# Reading a Nanobody Interface on a Kitasatospora Repeat Protein

A lone tyrosine, the only one in the target sequence, lay on a strand at the binding site, among acidic loops and scattered arginines. The target was a Kitasatospora repeat protein of the TIGR01451 family, possibly just one domain of it, and the binder was a nanobody. All structures and effects on binding here were estimates from a prediction model, and none was measured.

Target sequence: MRRRLGPLSRAGTCAAICALATGTTLLGSGPALGEPAPAGHRAAAAAEVHSDLRVIEAEIDPVQPGGTTTLRAVISNDGPGETDAGFAVTVRLPEGATAVGPFFPDNCHPDTEADDLLCHFDTGLPVLRSASVEVPVRVEAGLHPGDQLEDGLVTVYDPDQPEITHSRPFAIDIV

Starting nanobody: QVQLQESGGGLVQAGGSLRLSCAASGNTFRYRPIGWYRQAPGKEREFVAAIVRPSVIKYADSVKGRFTISRDNAKNTVYLQMNSLKPEDTAVYYCASNLKEYWGQGTQVTVSS

Predicted starting complex, target first:
């Protein structure tokens, strides 16, 4: 009877052999299930290591009508992964405010179709480290003390995982 | 406070089409990145599609070529056009913003075979 464990052992053996021979852990496809070992999509495996980019600060000092002030935003990565090549930050200003240079980082450019400022960081953000964005802003002269320009938005995303974003709103107080 | 409202779900035959809408209230949060997610009974919520910027759009592999995400800035609304629907697309569909911190209440999509 122990030798008749052969069928069950053989099923086990077949599974082991099939797993080894096919590298079933290699997959089938992606995830899946059809993808050759390779790398089962190493890309898929890499996708399991996630950055967690967050806008942890979006601050702007109050400003007089027609005056200038600076939006300062801080981005962090809560991990557990880091970004591979870099990341993007966008700044959308409220109506009544206009971005004026110079920007930090230097790689910030207005995007007329998106109606925002697009900033690129060319290096990744390590876990538990931060990056800053600085955007000088001028507000319209026709505003009044006590007005608040609402609907500012800072957004961060990793271009390799753009479906994962984080945004922080801000407003500009007129004094 | 962000409020998101889904609409457009329903019952449809396999091979059919539906268009879901995700509206943000007040026009004050236009251009927010919006994602669509879905949850079938007994399963975890999964990513479907996202629009981050006009030029930055992503789809889950299971929906590429069948679903199209788009945005109408004048209406502050994001759409999910779902074509060639399959029974496995049956789920509650949610729109979400801000690392999934803000969710709508969901809209049911049921695809009969």
């Amino acid at each position: 009877m122990r030798r008749r464990l052969g069928p069950l052992s053989r099923a086990g053996t077949c599974a082991a052999i099939c797993a080894l021979a096919t590298g079933t852990t290699l997959l089938g496809s992606g995830p899946a299930l059809g993808e050759p070992a390779p790398a089962g999509h190493r890309a898929a495996a890499a996708a399991e290591v996630h950055s967690d980019l967050r806008v942890i600060e979006a601050e702007i000092d109050p400003v007089q009508p027609g005056g200038t002030t600076t939006l300062r935003a801080v981005i962090s990565n809560d991990g557990p992964g880091e970004t591979d090549a870099g990341f993007a930050v966008t700044v959308r200003l409220p109506e009544g405010a206009t971005a004026v240079g110079p920007f930090f980082p230097d790689n910030c450019h207005p995007d007329t179709e998106a109606d925002d400022l697009l900033c690129h960081f060319d290096t990744g953000l390590p876990v538990l480290r931060s990056a800053s964005v600085e955007v000088p802003v001028r507000v319209e002269a026709g505003l009044h003390p006590g007005d608040q320009l609402e609907d500012g938005l800072v957004t961060v995303y990793d271009p390799d995982q753009p479906e994962i974003t984080h945004s922080r709103p801000f407003a500009i107080d007129i004094v | 406070q962000v409020q998101l409202q889904e609409s457009g779900g329903g019952l449809v035959q396999a091979g059919g089409s539906l268009r879901l809408s995700c509206a943000a209230s007040g026009n004050t949060f236009r251009y927010r990145p919006i994602g669509w997610y879905r949850q079938a009974p007994g399963k975890e919520r999964e990513f479907v599609a996202a629009i981050v910027r006009p030029s930055v759009i992503k789809y889950a592999d299971s929906v590429k070529g069948r679903f199209t995400i788009s945005r109408d800035n004048a209406k502050n609304t994001v759409y999910l056009q779902m074509n060639s629907l399959k029974p496995e697309d049956t789920a509650v569909y949610y729109c979400a913003s801000n690392l999934k911190e803000y969710w709508g209440q969901g809209t049911q999509v049921t695809v009969s075979s």

Numbering runs sequentially along each chain, without an antibody scheme, and every edit refers to the binder. At the start, the binder's CDR2 loop covered that tyrosine, target Tyr157, and reached toward target Asp111 and Asp116. CDR1 lay near target Arg92, while CDR3 ran along the target from Ile164 to Ser167. Each round was compared with the working design, the best so far.

## Round 1

With p.Val52Met in CDR2 and p.Asn98Gln in CDR3, the nanobody was predicted to bind far worse. Val52 had rested against target Tyr157, Pro162 and Thr165, and Asn98 had hydrogen-bonded to the backbone of target Ser167. Both replacements were longer and may have overfilled their places, but no reliable pose emerged to show this.

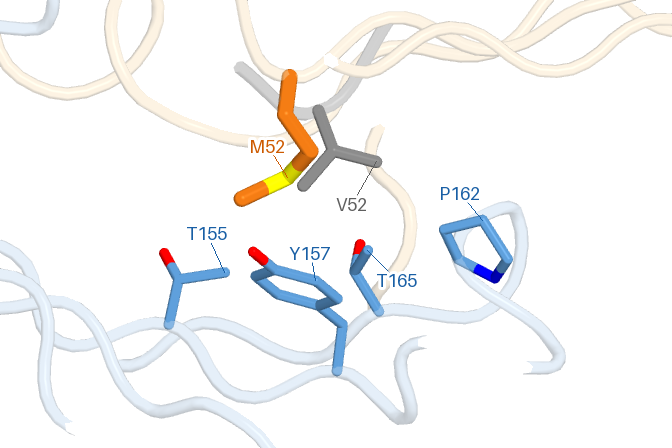
The p.Val52Met edit near target Tyr157, Pro162 and Thr165, with the old side chain gray, the new one orange and target residues blue. These views use one predicted model apiece and draw its polar contacts as dashes; the text counts only contacts that most of the models share.

## Round 2

The edits p.Pro54Gly in CDR2 and p.Leu99Val in CDR3 made predicted binding much weaker. Pro54 had touched target Ala114, while Leu99 had lain along target Ile164 to His166, its backbone bonded to that of Thr165. The variant could not be placed with confidence. Glycine may have loosened CDR2, or valine, which branches close to the backbone, may have fitted poorly.

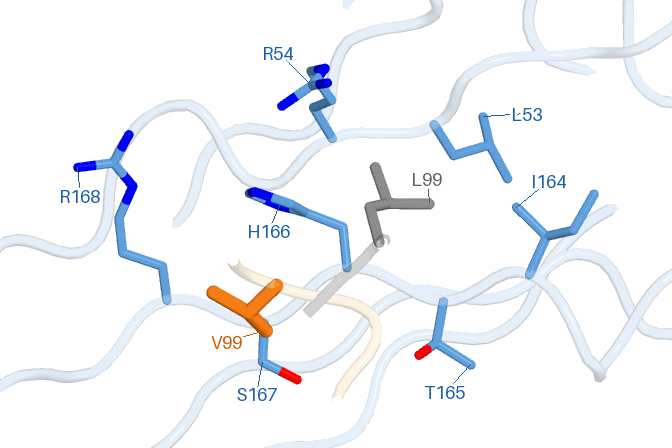
The p.Leu99Val edit beside target Ile164, Thr165 and His166.

## Round 3

Alone, p.Arg30Glu in CDR1 was predicted to be tolerated, scoring about the same. It removed a positive charge close to target Arg92, but the glutamate found no stable partner. Elsewhere, binder Ser55 gained hydrogen bonds to target Glu113 while Arg53 and Pro54 lost some packing. The starting nanobody remained the working design.

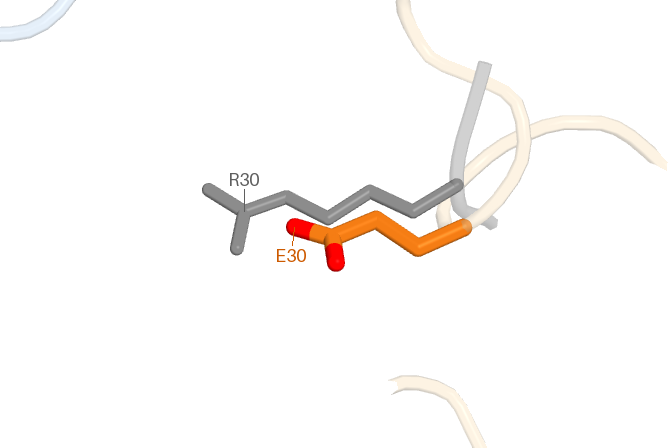
The p.Arg30Glu edit, with no target residue near enough to be drawn.

## Round 4

Next door, p.Tyr31Asp was predicted to bind better. Tyrosine had simply leaned on target Arg92, whereas aspartate formed a salt bridge with it, a plausible source of the gain. CDR2 also adjusted, giving up some packing as Arg53 and Ser55 made polar contacts with target Glu113. Asp31 entered the working design.

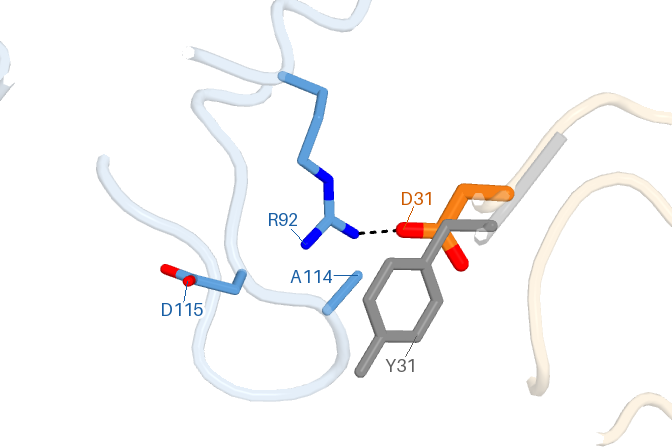
The p.Tyr31Asp edit with target Arg92, Ala114 and Asp115.

## Round 5

The combination of p.Arg53Lys and p.Ser55Asn in CDR2 with p.Asn98Asp in CDR3 was superior by the score. Lys53 kept the salt bridges to target Asp111 and Asp116 and touched Ala114, while giving up arginine's contacts with Glu113 and Tyr157. Asn55 hydrogen-bonded to target Asp111, where serine had bonded to Glu113. Asp98 preserved the contacts with target His166 and Ser167, and binder Arg32 now reached Ser167 too.

A positive charge with a hydrogen-bond donor nearby suited the acidic patch, although no single edit could be credited. All three were carried forward.

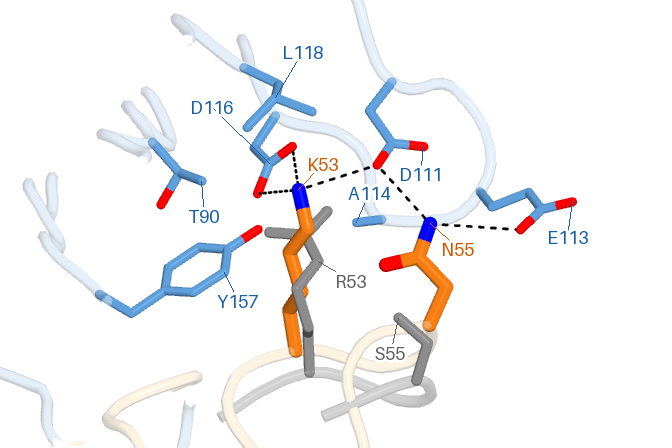
The p.Arg53Lys and p.Ser55Asn edits among target Asp111, Glu113, Ala114 and Asp116.

## Round 6

Pairing p.Arg30Glu with p.Leu99Ile was predicted to be severely damaging. By now Arg30 touched target Arg92 and bonded to it through its own backbone, and Leu99 also reached target Asp52 and Arg54. The variant had no trustworthy pose. The earlier tolerance of Glu30 cast suspicion on isoleucine, branched like valine, but the glutamate now sat beside Asp31 and might have behaved differently.

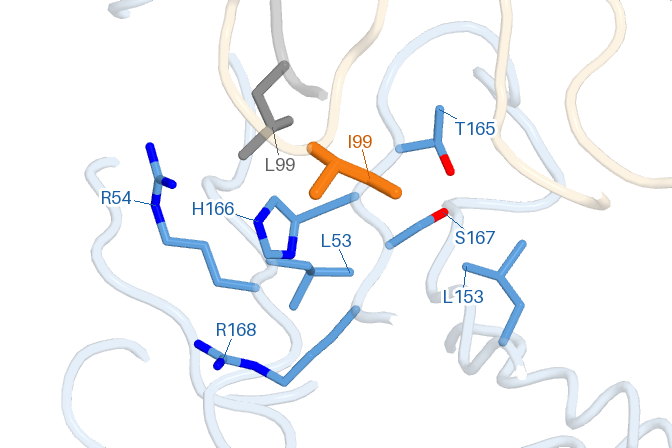
The p.Leu99Ile edit near target Arg54, Thr165 and His166.

## Round 7

Predicted binding was far weaker after p.Arg30Tyr and p.Val56Ile. Tyr30 lay against target Arg92 and hydrogen-bonded to it without the clash of charges, and in CDR2 Ile56 kept valine's contacts with target Tyr157 and Pro162. Binder Arg32 let go of target Ser167, while Asp98 gained a bond to it. These modest changes did not explain so large a drop.

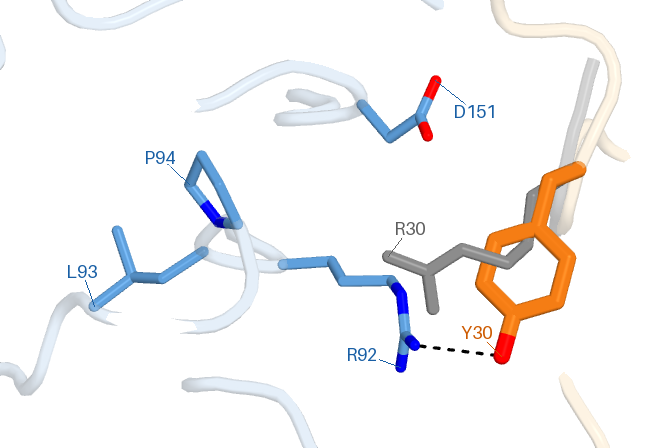
The p.Arg30Tyr edit near target Arg92, Pro94 and Asp151.

## Round 8

A variant carrying p.Asn55Asp and p.Asp98Asn was far inferior by the score. Asn55 had bonded to target Asp111 and Asp98 to the backbone of target Ser167, and the new contacts could not be read reliably. Asparagine at 98 had been workable in earlier designs, so the likelier cause was Asp55, a negative charge facing target Asp111 and Glu113.

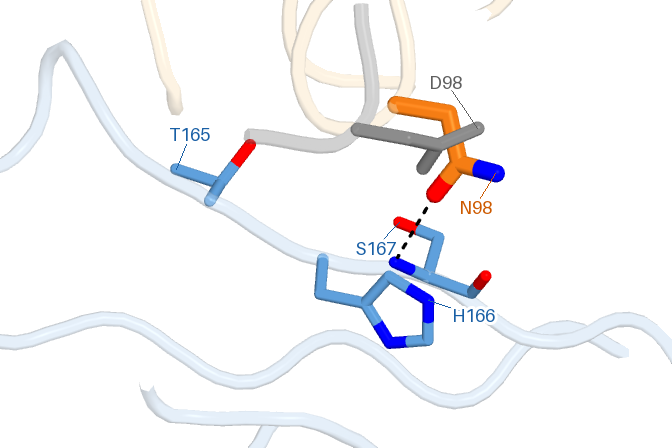
The p.Asp98Asn edit beside target Thr165, His166 and Ser167.

## Round 9

Together, p.Lys58Leu in CDR2 and p.Glu101Asp in CDR3 were predicted to bind much worse. Lys58 had formed a salt bridge with target Glu163, and Glu101 another with target Arg54. Leucine could not supply the first, and the shorter aspartate may have fallen short of the second. With no dependable pose, this remained an inference.

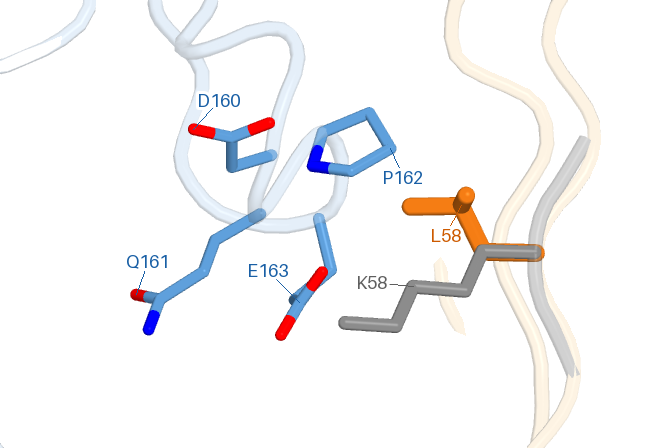
The p.Lys58Leu edit near target Pro162 and Glu163.

## Round 10

In CDR1, p.Arg32Gln and p.Pro33His left predicted binding far weaker. Arg32 had bonded to the backbone of target Ser167, and Pro33 had nestled against target Thr155 and Thr165. The model settled on no convincing complex. Histidine may have been too bulky for proline's place, though the loss of arginine could also have mattered.

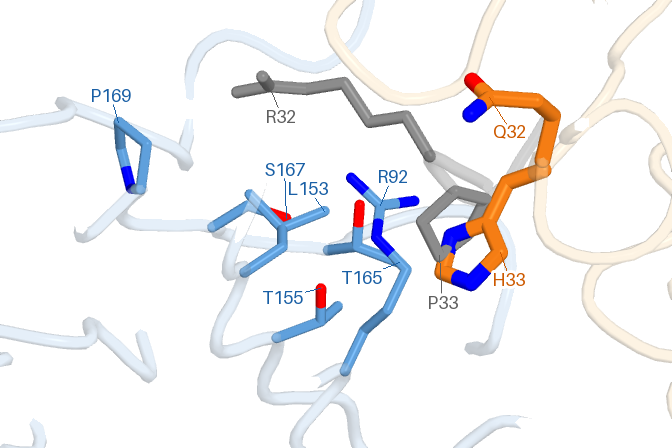
The p.Arg32Gln and p.Pro33His edits near target Leu153, Thr155, Thr165 and Ser167.

## Round 11

The pair p.Arg30Glu and p.Pro54Asp was predicted to be highly damaging. Arg30 had touched target Arg92 and Pro54 target Ala114, but the variant's placement was uncertain. Asp54 would have brought negative charge toward the acidic patch and removed proline's rigidity. Either could have hurt, as could Glu30.

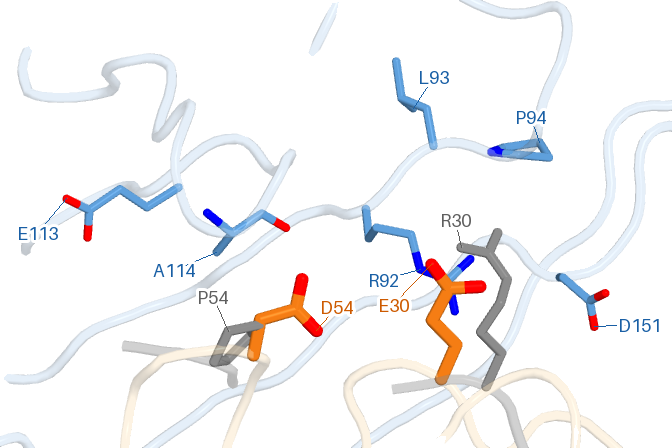
The p.Arg30Glu and p.Pro54Asp edits with target Arg92, Glu113 and Ala114.

## Round 12

The reversion p.Asp31Tyr, together with p.Leu99Ser, was predicted to be advantageous. Tyr31 replaced the salt bridge to target Arg92 with a hydrogen bond and still lay against it, while binder Arg30 withdrew from that like charge. Ser99 shed leucine's packing but kept the backbone bond to target Thr165. Binder Arg32 and Asp98 gained hydrogen bonds to target Ser167, and Arg32 also touched Leu153.

Perhaps the small serine let CDR3 settle more closely. Since aspartate had beaten tyrosine in round 4, the preference at 31 may have depended on its surroundings. Both edits joined the working design.

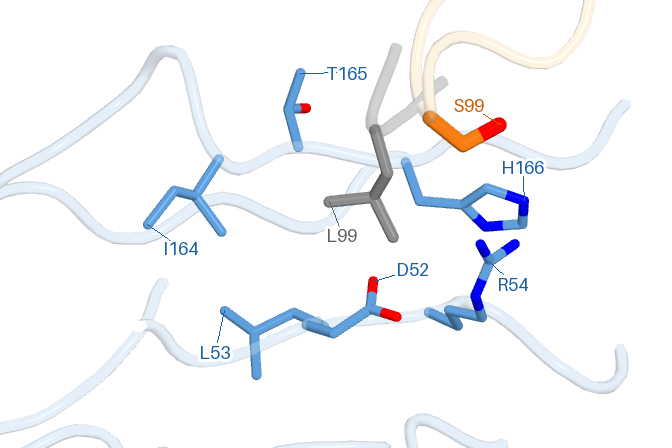
The p.Leu99Ser edit near target Arg54, Ile164, Thr165 and His166.

## Round 13

With p.Tyr31Gly and p.Ser99Thr, the design was predicted to bind far worse. Glycine only grazed target Arg92 and Leu153, and binder Arg30 left a salt bridge with target Asp151 to approach Arg92 again. Thr99 touched target His166 but lost the backbone bond to Thr165. Both changes looked costly, and threonine became the third residue branched near the backbone to appear at 99 in a losing pair.

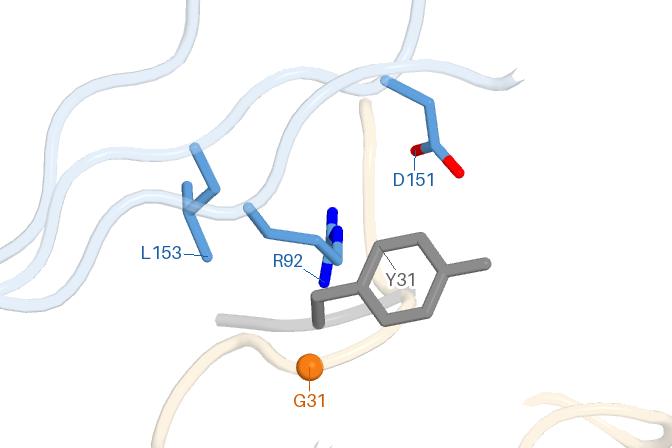
The p.Tyr31Gly edit beside target Arg92, Asp151 and Leu153.

## Round 14

The trio p.Asn27Leu, p.Asn55His and p.Ser99His was inferior by the score. In CDR1, Leu27 rested on target Asp151, which asparagine had only brushed. His55 bonded to both target Asp111 and Glu113, and His99 touched target Ile164 while keeping the backbone bond to Thr165. However, binder Arg32 and Asp98 lost hydrogen bonds to target Ser167, and Lys53 left target Thr90. These losses may have outweighed the added contacts.

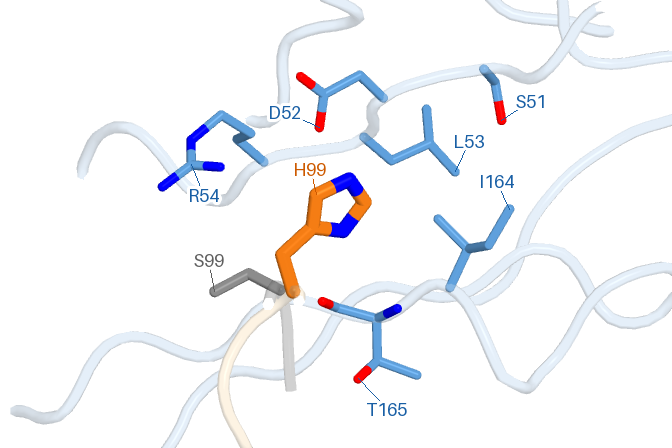
The p.Ser99His edit near target Asp52, Arg54, Ile164 and Thr165.

## Round 15

Predicted binding was stronger with p.Arg32Tyr in CDR1 and p.Lys100Gly in CDR3. Tyr32 lay across target Leu153 and Ser167, giving up arginine's hydrogen bond, while position 100 had no lasting target contact before or after. The pose shifted: binder Asp98 gained a hydrogen bond to target Thr165, Ser99 met Ile164, and Glu101 met His166. The ring may have suited the leucine surface, and glycine may have let CDR3 bend closer. Both edits were kept.

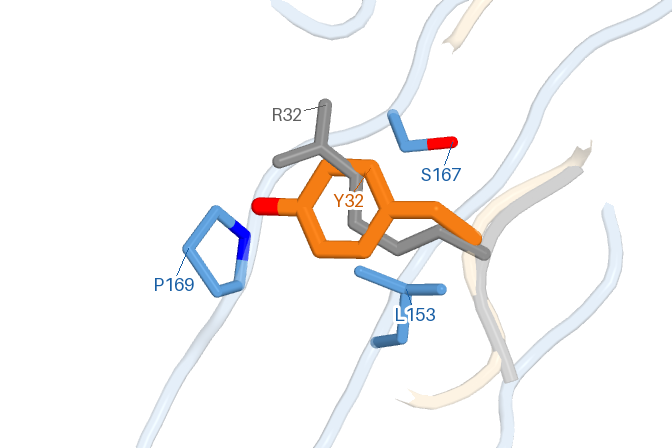
The p.Arg32Tyr edit against target Leu153, Ser167 and Pro169.

## Round 16

The edits p.Tyr31Phe and p.Asp98His were predicted to be very damaging. Phe31 stayed on target Arg92 but lost Asp151. His98 retained the bond to the backbone of target Ser167, yet lost aspartate's other hydrogen bonds to Thr165 and Ser167. The pose moved, and binder Ser99 and Glu101 lost their new packing. The missing hydroxyl at 31 and the larger ring at 98 could both have contributed.

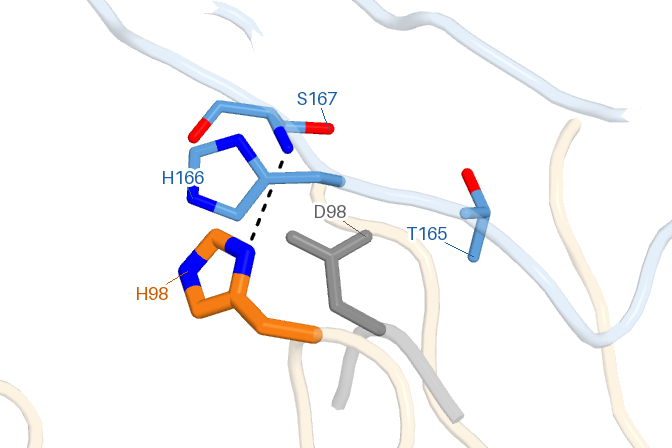
The p.Asp98His edit beside target Thr165, His166 and Ser167.

## The final design

The best design came from round 15. It had a confidently modelled interface and was predicted to bind far better than the start, from which it differed by p.Arg32Tyr, p.Arg53Lys, p.Ser55Asn, p.Asn98Asp, p.Leu99Ser and p.Lys100Gly.

Final nanobody: QVQLQESGGGLVQAGGSLRLSCAASGNTFRYYPIGWYRQAPGKEREFVAAIVKPNVIKYADSVKGRFTISRDNAKNTVYLQMNSLKPEDTAVYYCASDSGEYWGQGTQVTVSS

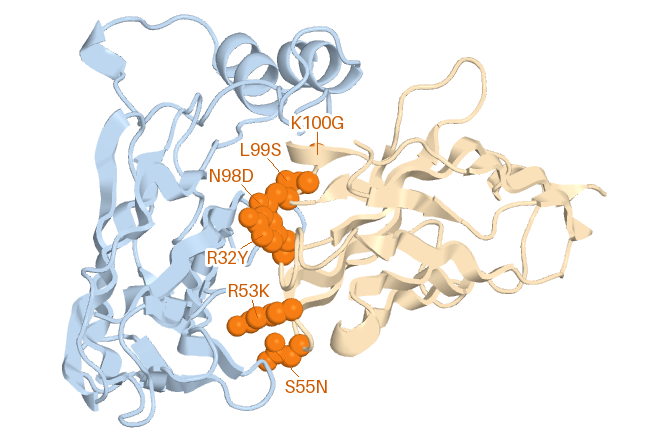
The whole final complex, with the target pale blue, the binder pale orange and side chains that differ from the start as orange spheres.

## What the predictions favored

Because most edits came in groups, these preferences were largely inferred. In CDR2, the predictions favored Lys53 and the neutral donor Asn55 facing the target's acidic patch of Asp111, Glu113 and Asp116. Compact side chains at binder positions 33, 52, 54 and 56 covered target Thr155, Tyr157, Pro162, Thr165 and Ala114. Binder Lys58 and Glu101 supplied opposite charges for target Glu163 and Arg54.

In CDR1, the predictions favored a polar partner at 31 for target Arg92, either aspartate or tyrosine, and an aromatic ring at 32 over target Leu153. In CDR3, they favored a short hydrogen-bond acceptor at 98 for target Thr165 and Ser167, a small serine at 99 with its backbone bonded to Thr165, and glycine at 100.

The changes to avoid, on the same predictions, were acids at 54 or 55, larger side chains at 33, 52, 56 or 98, branching near the backbone at 99, loss of the polar group at 31, and disturbance of the salt bridges at 58 and 101.